Engineer: The target is a nucleotidyltransferase domain-containing protein from Alphaproteobacteria. Its site spans helices, strands and loops, mixing charged and hydrophobic side chains.

Target sequence: MTNPARSQLDERVRPKAAKHLRQFSREVNGRFPGQVSKILLFGSRARGDAKSKSDYDVAVVMTAIDDRRAVDHQLADLAYPHILAGVHIRPMSVPASALDGGADRPLIANLKRDGLEVGHGP

Starting minibinder: MSEELRKALKEAKETEEEISYEEAEELAEKIVKYAKKAVEEGEDVEVEVGRKMYYFFWQKGMEEMGSLESEFLGKGRFSVRFKAPR

Modelled complex:
């Protein structure tokens, strides 16, 4: 069964970028087993209005986050090989509970409006 | 512009890719502190940074404002701008 979010991803980004984003998603789930709710592309790449050098803004939505800075450093380290390969992934962690509230925080509004699923926790 | 801010901006411009995340973020937090003071006094602040400091500013900007005023300068360098209220 085809994942609808993967189908939308393939419509918005080039095949190389989609491959790297999906691999990044697998690596994140491997590093944080049982802790990832979903992984969302957002920003100009998700909207389809990115310039050729735009980063791939990625929110890793997690069920709980104890040490946000440590998690975000690990995400950045997972992104680095993709950056070296020309796919500039810019990751950040987001607690899943943040998505349950209203969209009065700008980041949450962006994710709800534009977020495009590139990965899913088990 | 204060002397502390001038020194921090110079240090940020001179940072290299191999500094640790901890070192990059300590300098970035210092810049945020001093830049906020300058902005409160009506001055815009612009700083050139490498990737690790840029990610910190980007994450902080996205969480607090939903955006970050920045520009990719090429070769792993970024310009980040802190603007005074109008």

How do they meet?

Analyst: Every structure and effect on binding here is a computed prediction, not a measurement. The binder's second helix faces target Arg69, His73 and Asp77, while its third lays aromatic side chains against target Phe42, Ala76 and Arg90 through Met92.

Engineer: What does the first step, M65I, do?

Analyst: Its predicted effect is negative. Binder Met65, in the third helix, only grazes target Pro106, yet with isoleucine the complex cannot be placed reliably. That light contact does not explain the loss.

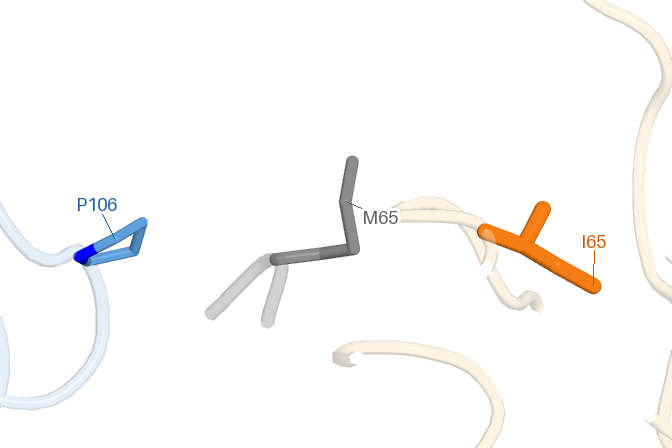
M65I laid onto the earlier pose near target Pro106, with the old side chain gray, the new orange and the target blue. The close-ups each come from a single predicted structure, whose polar contacts are dashed; only those that persist from model to model count as bonds in the text.

Engineer: And Y21M/G66S?

Analyst: Negative too, in the prediction. Binder Met21 keeps tyrosine's contact with target His73 but loses Ala76 and Asp77, and loop residue Ser66 lacks glycine's backbone hydrogen bond to target Asn110. Either edit could be responsible.

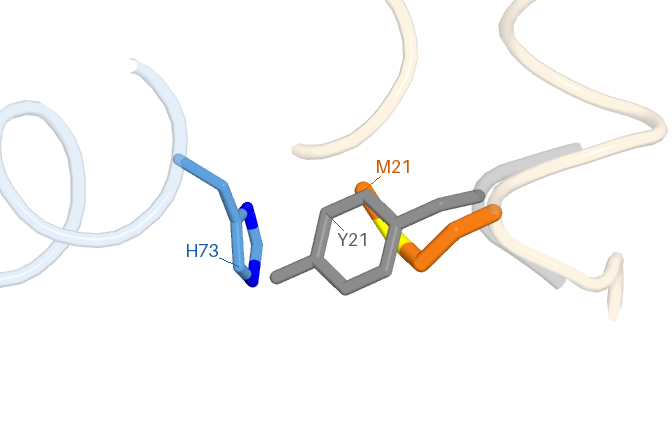
Y21M beside target His73, with the old binder laid onto the new pose.

Engineer: What about Y21E?

Analyst: The predicted effect is positive, making this the best design so far. Binder Glu21 gives up tyrosine's contacts and only brushes target Arg69 and His73. However, the pose shifts: binder Arg51 gains a salt bridge to target Asp77, and binder Tyr54 moves its hydrogen bond from target Arg90 to His88. The benefit may come from this repositioning.

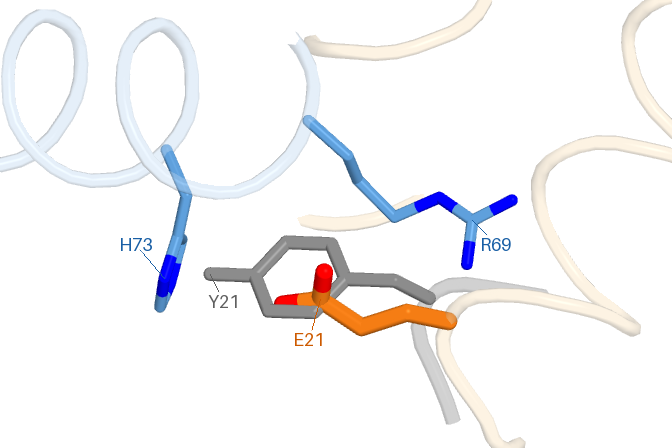
Y21E near target Arg69 and His73, with the old binder laid onto the new pose.

Engineer: Building on that, Y55K?

Analyst: The prediction is strongly negative. Binder Tyr55, in the third helix, rests on target Ala76. Lysine adds bonds to target His73 and Asp77, but packing elsewhere on Tyr80, Met92 and Leu107 disappears. The polar gains apparently cannot compensate.

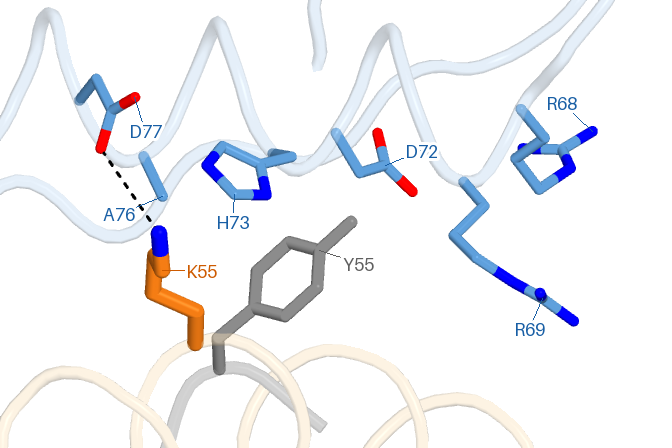
Y55K among target His73, Ala76 and Asp77.

Engineer: How does Y55F/Q59V fare?

Analyst: It has a positive predicted effect, and both edits carry forward. Binder Phe55 reaches target Ile83 and Pro91 as well as Ala76. Binder Val59 loses glutamine's hydrogen bond to target Asp72 but still touches it and Met92. Less polar side chains may suit this largely hydrophobic patch, though neither edit is isolated.

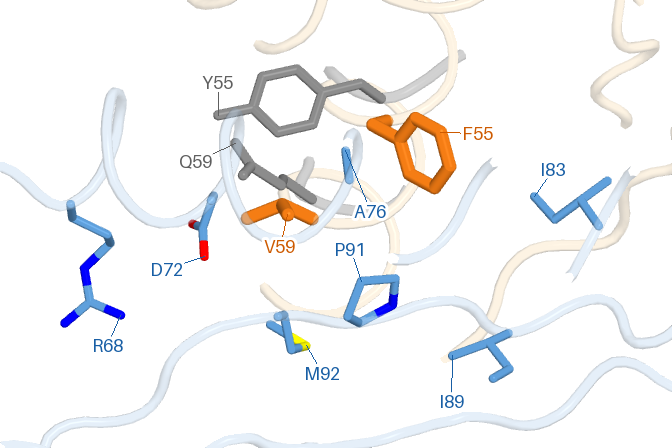
Y55F/Q59V with target Asp72, Ala76, Ile83, Pro91 and Met92.

Engineer: And R51H/E63R?

Analyst: A large negative effect is predicted. Binder His51 keeps target Tyr80 but loses the Asp77 salt bridge. Binder Arg63, replacing a loosely engaged glutamate, pairs with target Asp72 but approaches Arg68, which may repel it.

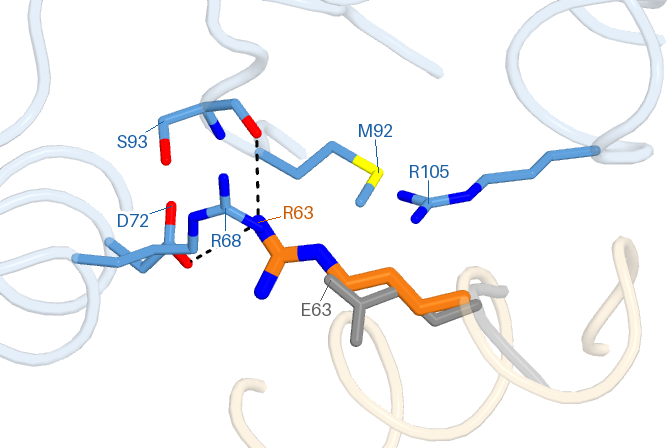
E63R near target Arg68, Asp72 and Met92.

Engineer: What does K60Y do?

Analyst: Its predicted effect is negative. Neither side chain at this third-helix position steadily touches the target. Binder Glu21 loses target Arg69 and binder Val59 loses target Asp72, so the cost may be indirect.

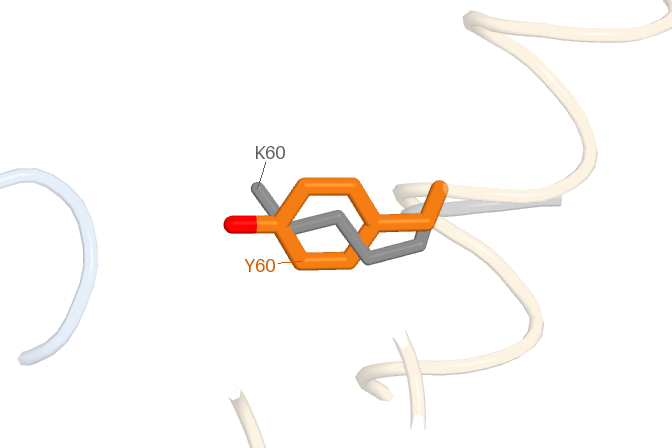
K60Y, with no target residue close enough to draw.

Engineer: What about E63K?

Analyst: This step is predicted to be strongly negative. Binder Glu63 lightly touches target Arg68, Met92 and Pro106; lysine grazes only Pro106. As with Arg63, binder Tyr54 and Phe78 lose target His88, suggesting that positive charge here disturbs the wider interface.

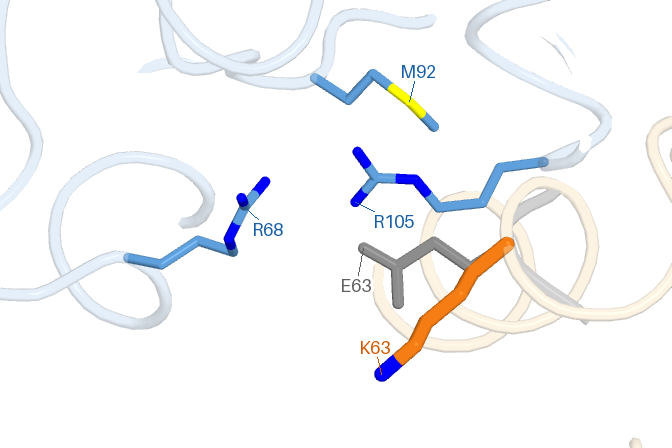
E63K near target Arg68, Met92 and Arg105.

Engineer: And E21Y/G66A?

Analyst: The prediction is negative. Binder Tyr21 trades target Arg69 for Asp77, while binder Ala66 loses glycine's faint contacts with target Pro106 and Asn110. Their contributions cannot be separated here.

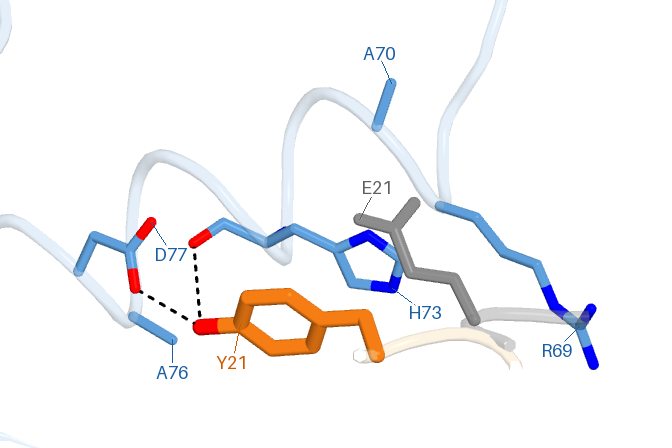
E21Y beside target Arg69, His73 and Asp77.

Engineer: How about V59W/L68A?

Analyst: The predicted effect is strongly negative. Binder Ala68 preserves the loop's backbone hydrogen bond to target Arg90. Binder Trp59 adds target Ala76 and Pro91, but binder Phe55 loses target Ile83. The bulky ring may displace its neighbors, although removing leucine could also matter.

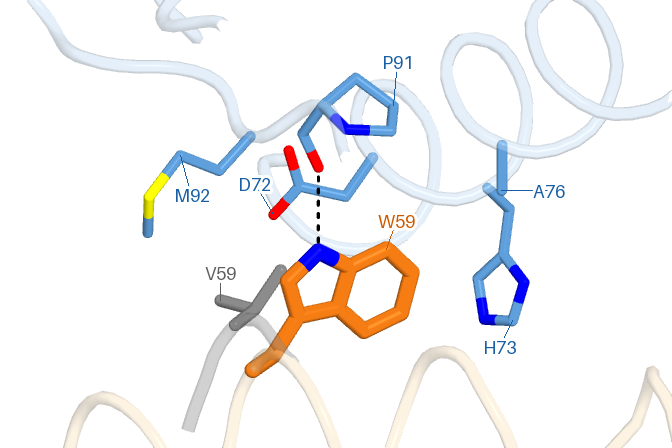
V59W among target Asp72, Ala76, Pro91 and Met92.

Engineer: What comes of E22K/D25 replacing glutamate, that is, E22K/E25D?

Analyst: A positive predicted effect makes this the best design so far. Both second-helix positions still touch target Arg69, and binder Asp25 preserves the salt bridge. Binder Glu21 gains target Ala70 but nears the like-charged Asp67. These modest changes do not clearly explain the gain.

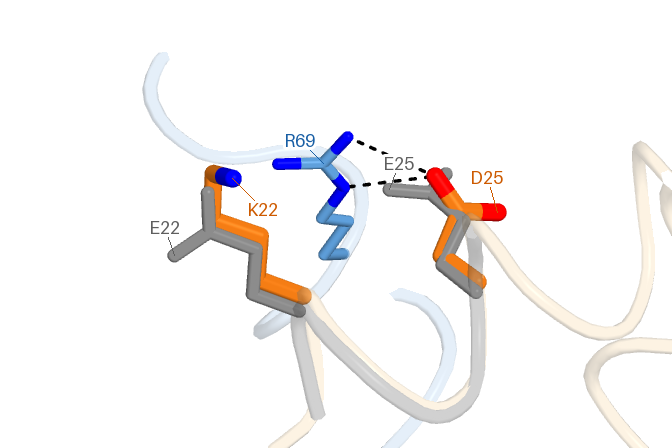
E22K/E25D beside target Arg69.

Engineer: From there, E21R/F78Y?

Analyst: The prediction is strongly negative. Binder Arg21 loses glutamate's hydrogen bond to target His73. On the binder's third strand, Phe78 sits against target Tyr80, Ile83 and His88, whereas tyrosine only skims the first two. Either loss could matter.

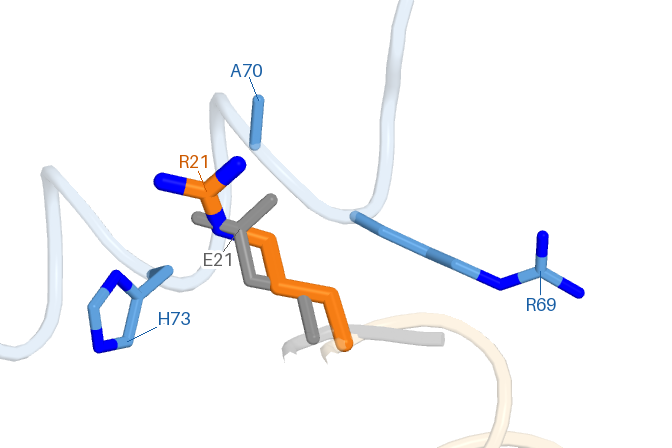
E21R with target Arg69, Ala70 and His73.

Engineer: And K7E/W58V?

Analyst: The predicted effect is neutral, and neither edit is kept. Binder position 7 has no steady target contact either way. Binder Trp58 touches target Phe42, Asp57, Arg90 and Met92 and bonds to the target backbone, while valine retains only Arg90 packing. The contacts do not explain this tolerance.

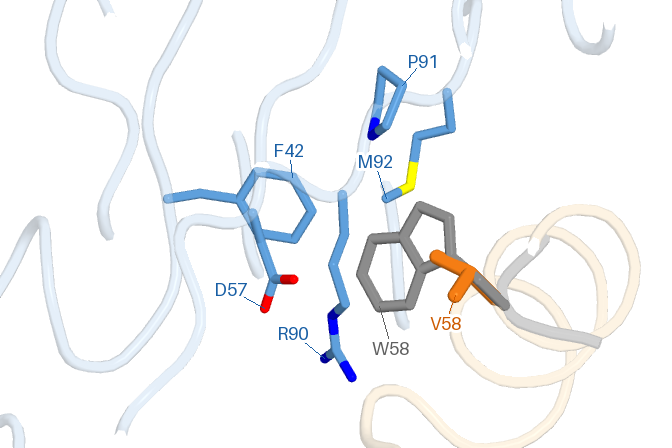
W58V among target Phe42, Asp57, Arg90, Pro91 and Met92.

Engineer: What about K52R/E63H?

Analyst: That comes out negative in the prediction. Binder Arg52 swaps packing against target His73 for a hydrogen bond. Binder His63 reaches target Met92 and Arg105 but forfeits the salt bridge glutamate now makes with Arg68, a plausible cost.

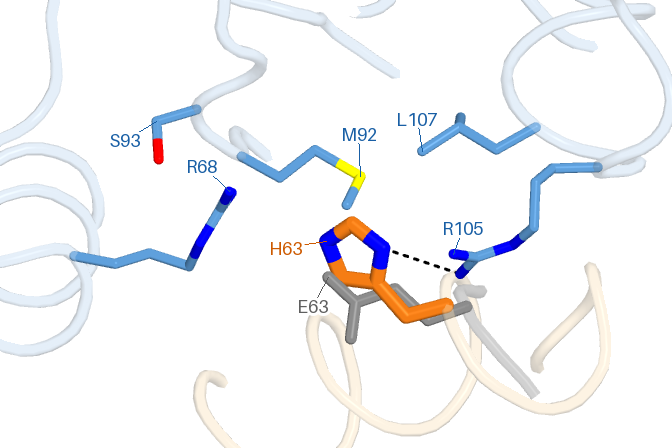
E63H near target Arg68, Met92 and Arg105.

Engineer: How does M62W/F78Q fare?

Analyst: Its predicted effect is strongly negative, with no reliable pose. Binder Met62 had nestled against target Phe42, Met92 and Leu107. Tryptophan may overfill that space, or glutamine may poorly replace binder Phe78's hydrophobic ring.

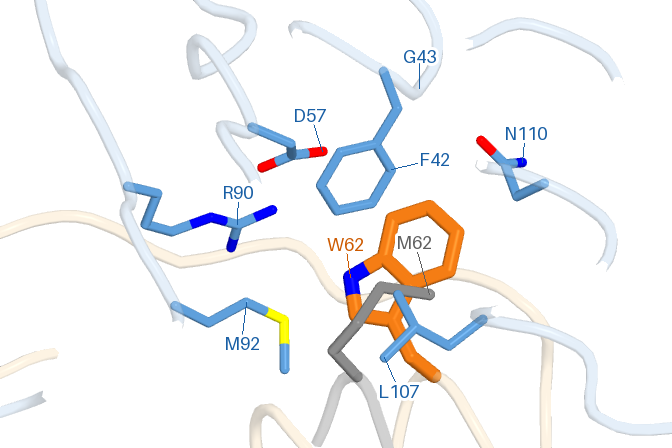
M62W with target Phe42, Met92 and Leu107.

Engineer: And E63D?

Analyst: A negative effect is predicted. Binder Asp63 keeps the salt bridge to target Arg68 and adds Arg105, but binder Met62 loses target Leu107. Side-chain length therefore seems to matter alongside charge.

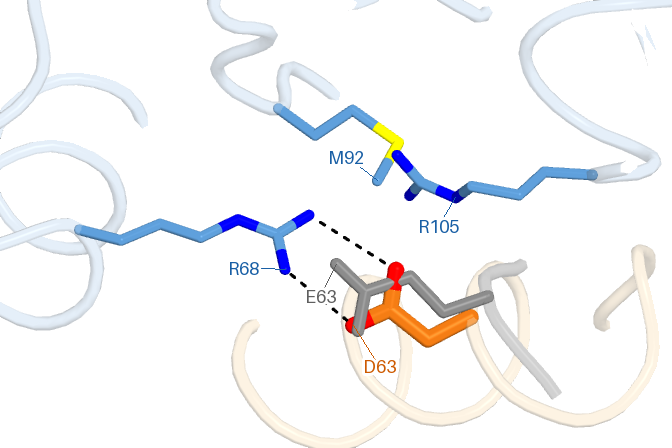
E63D near target Arg68, Met92 and Arg105.

Engineer: What does D25E/K52R do?

Analyst: The prediction is negative. Binder Glu25 keeps the salt bridge to target Arg69, but binder Arg52 loses lysine's contact with target His73, and binder Glu21 leaves target Ala70. Preserving charge does not guarantee the same packing.

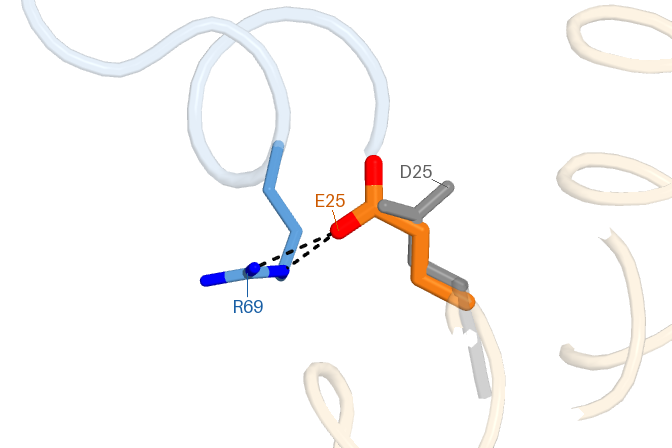
D25E beside target Arg69.

Engineer: How about K22R/R51I?

Analyst: This step is predicted to be neutral and is not carried forward. Binder Arg22 still touches target Arg69. Binder Ile51 keeps target Tyr80 without the Asp77 salt bridge, suggesting that bridge is dispensable, unless the other edit compensates.

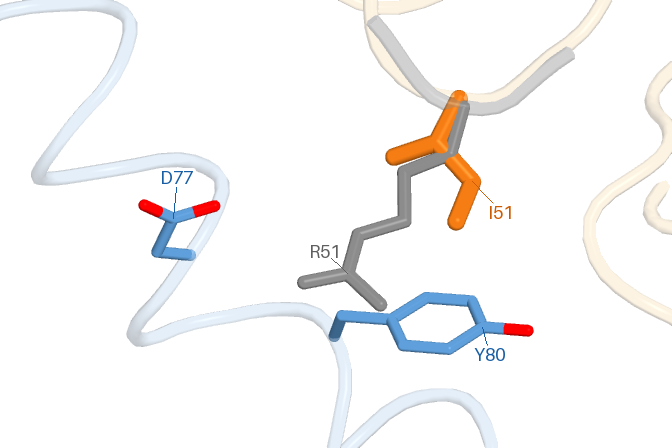
R51I with target Asp77 and Tyr80.

Engineer: And E21Y alone?

Analyst: The predicted effect is strongly negative. Binder Tyr21 keeps target His73 but loses glutamate's contacts with Arg69 and Ala70, and binder Tyr54 leaves target His88. Glutamate plausibly supports a better overall pose.

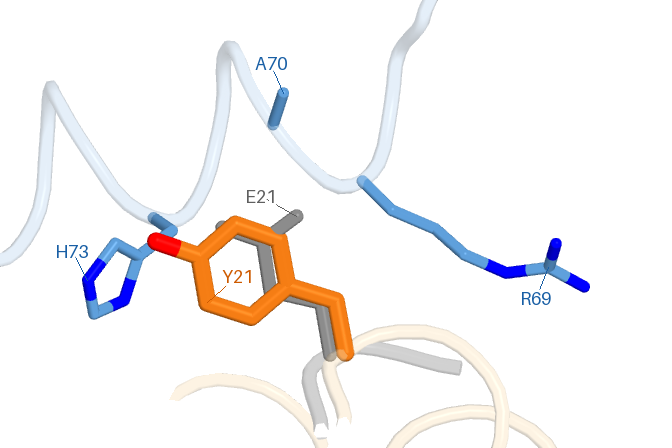
E21Y beside target Arg69, Ala70 and His73.

Engineer: Which design is best overall?

Analyst: The one carrying Y21E/E22K/E25D/Y55F/Q59V, predicted to be far better than the start, with a confidently modelled interface.

Its sequence: MSEELRKALKEAKETEEEISEKEADELAEKIVKYAKKAVEEGEDVEVEVGRKMYFFFWVKGMEEMGSLESEFLGKGRFSVRFKAPR

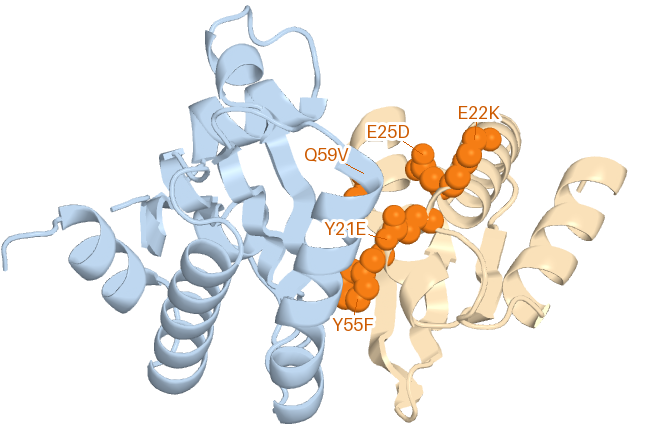
The final complex, target pale blue and binder pale orange, with side chains changed from the start as orange spheres.

Engineer: What does this target want from a binder?

Analyst: The predictions favor a hydrophobic third-helix face: binder Phe55 against target Ala76, Ile83 and Pro91, with compact binder Val59 and flexible Met62 around target Met92. The binder's aromatic Phe72 and Phe78 cover target Tyr80 and Ile83. Binder Trp58 and Arg51 appear more replaceable, judging from paired edits.

Around that face, they favor particular acids: binder Glu21 at target His73, binder Asp25, alongside Lys22, at target Arg69, and binder Glu63 at target Arg68.

On the binder, they disfavor tyrosine at 21 or 60, lysine at 55, isoleucine at 65, and positive charge or a shorter acid at 63. Paired edits also caution against tryptophan at 59 or 62 and more polar replacements for Phe78. An extra salt bridge is no assurance of better predicted binding when packing is lost elsewhere.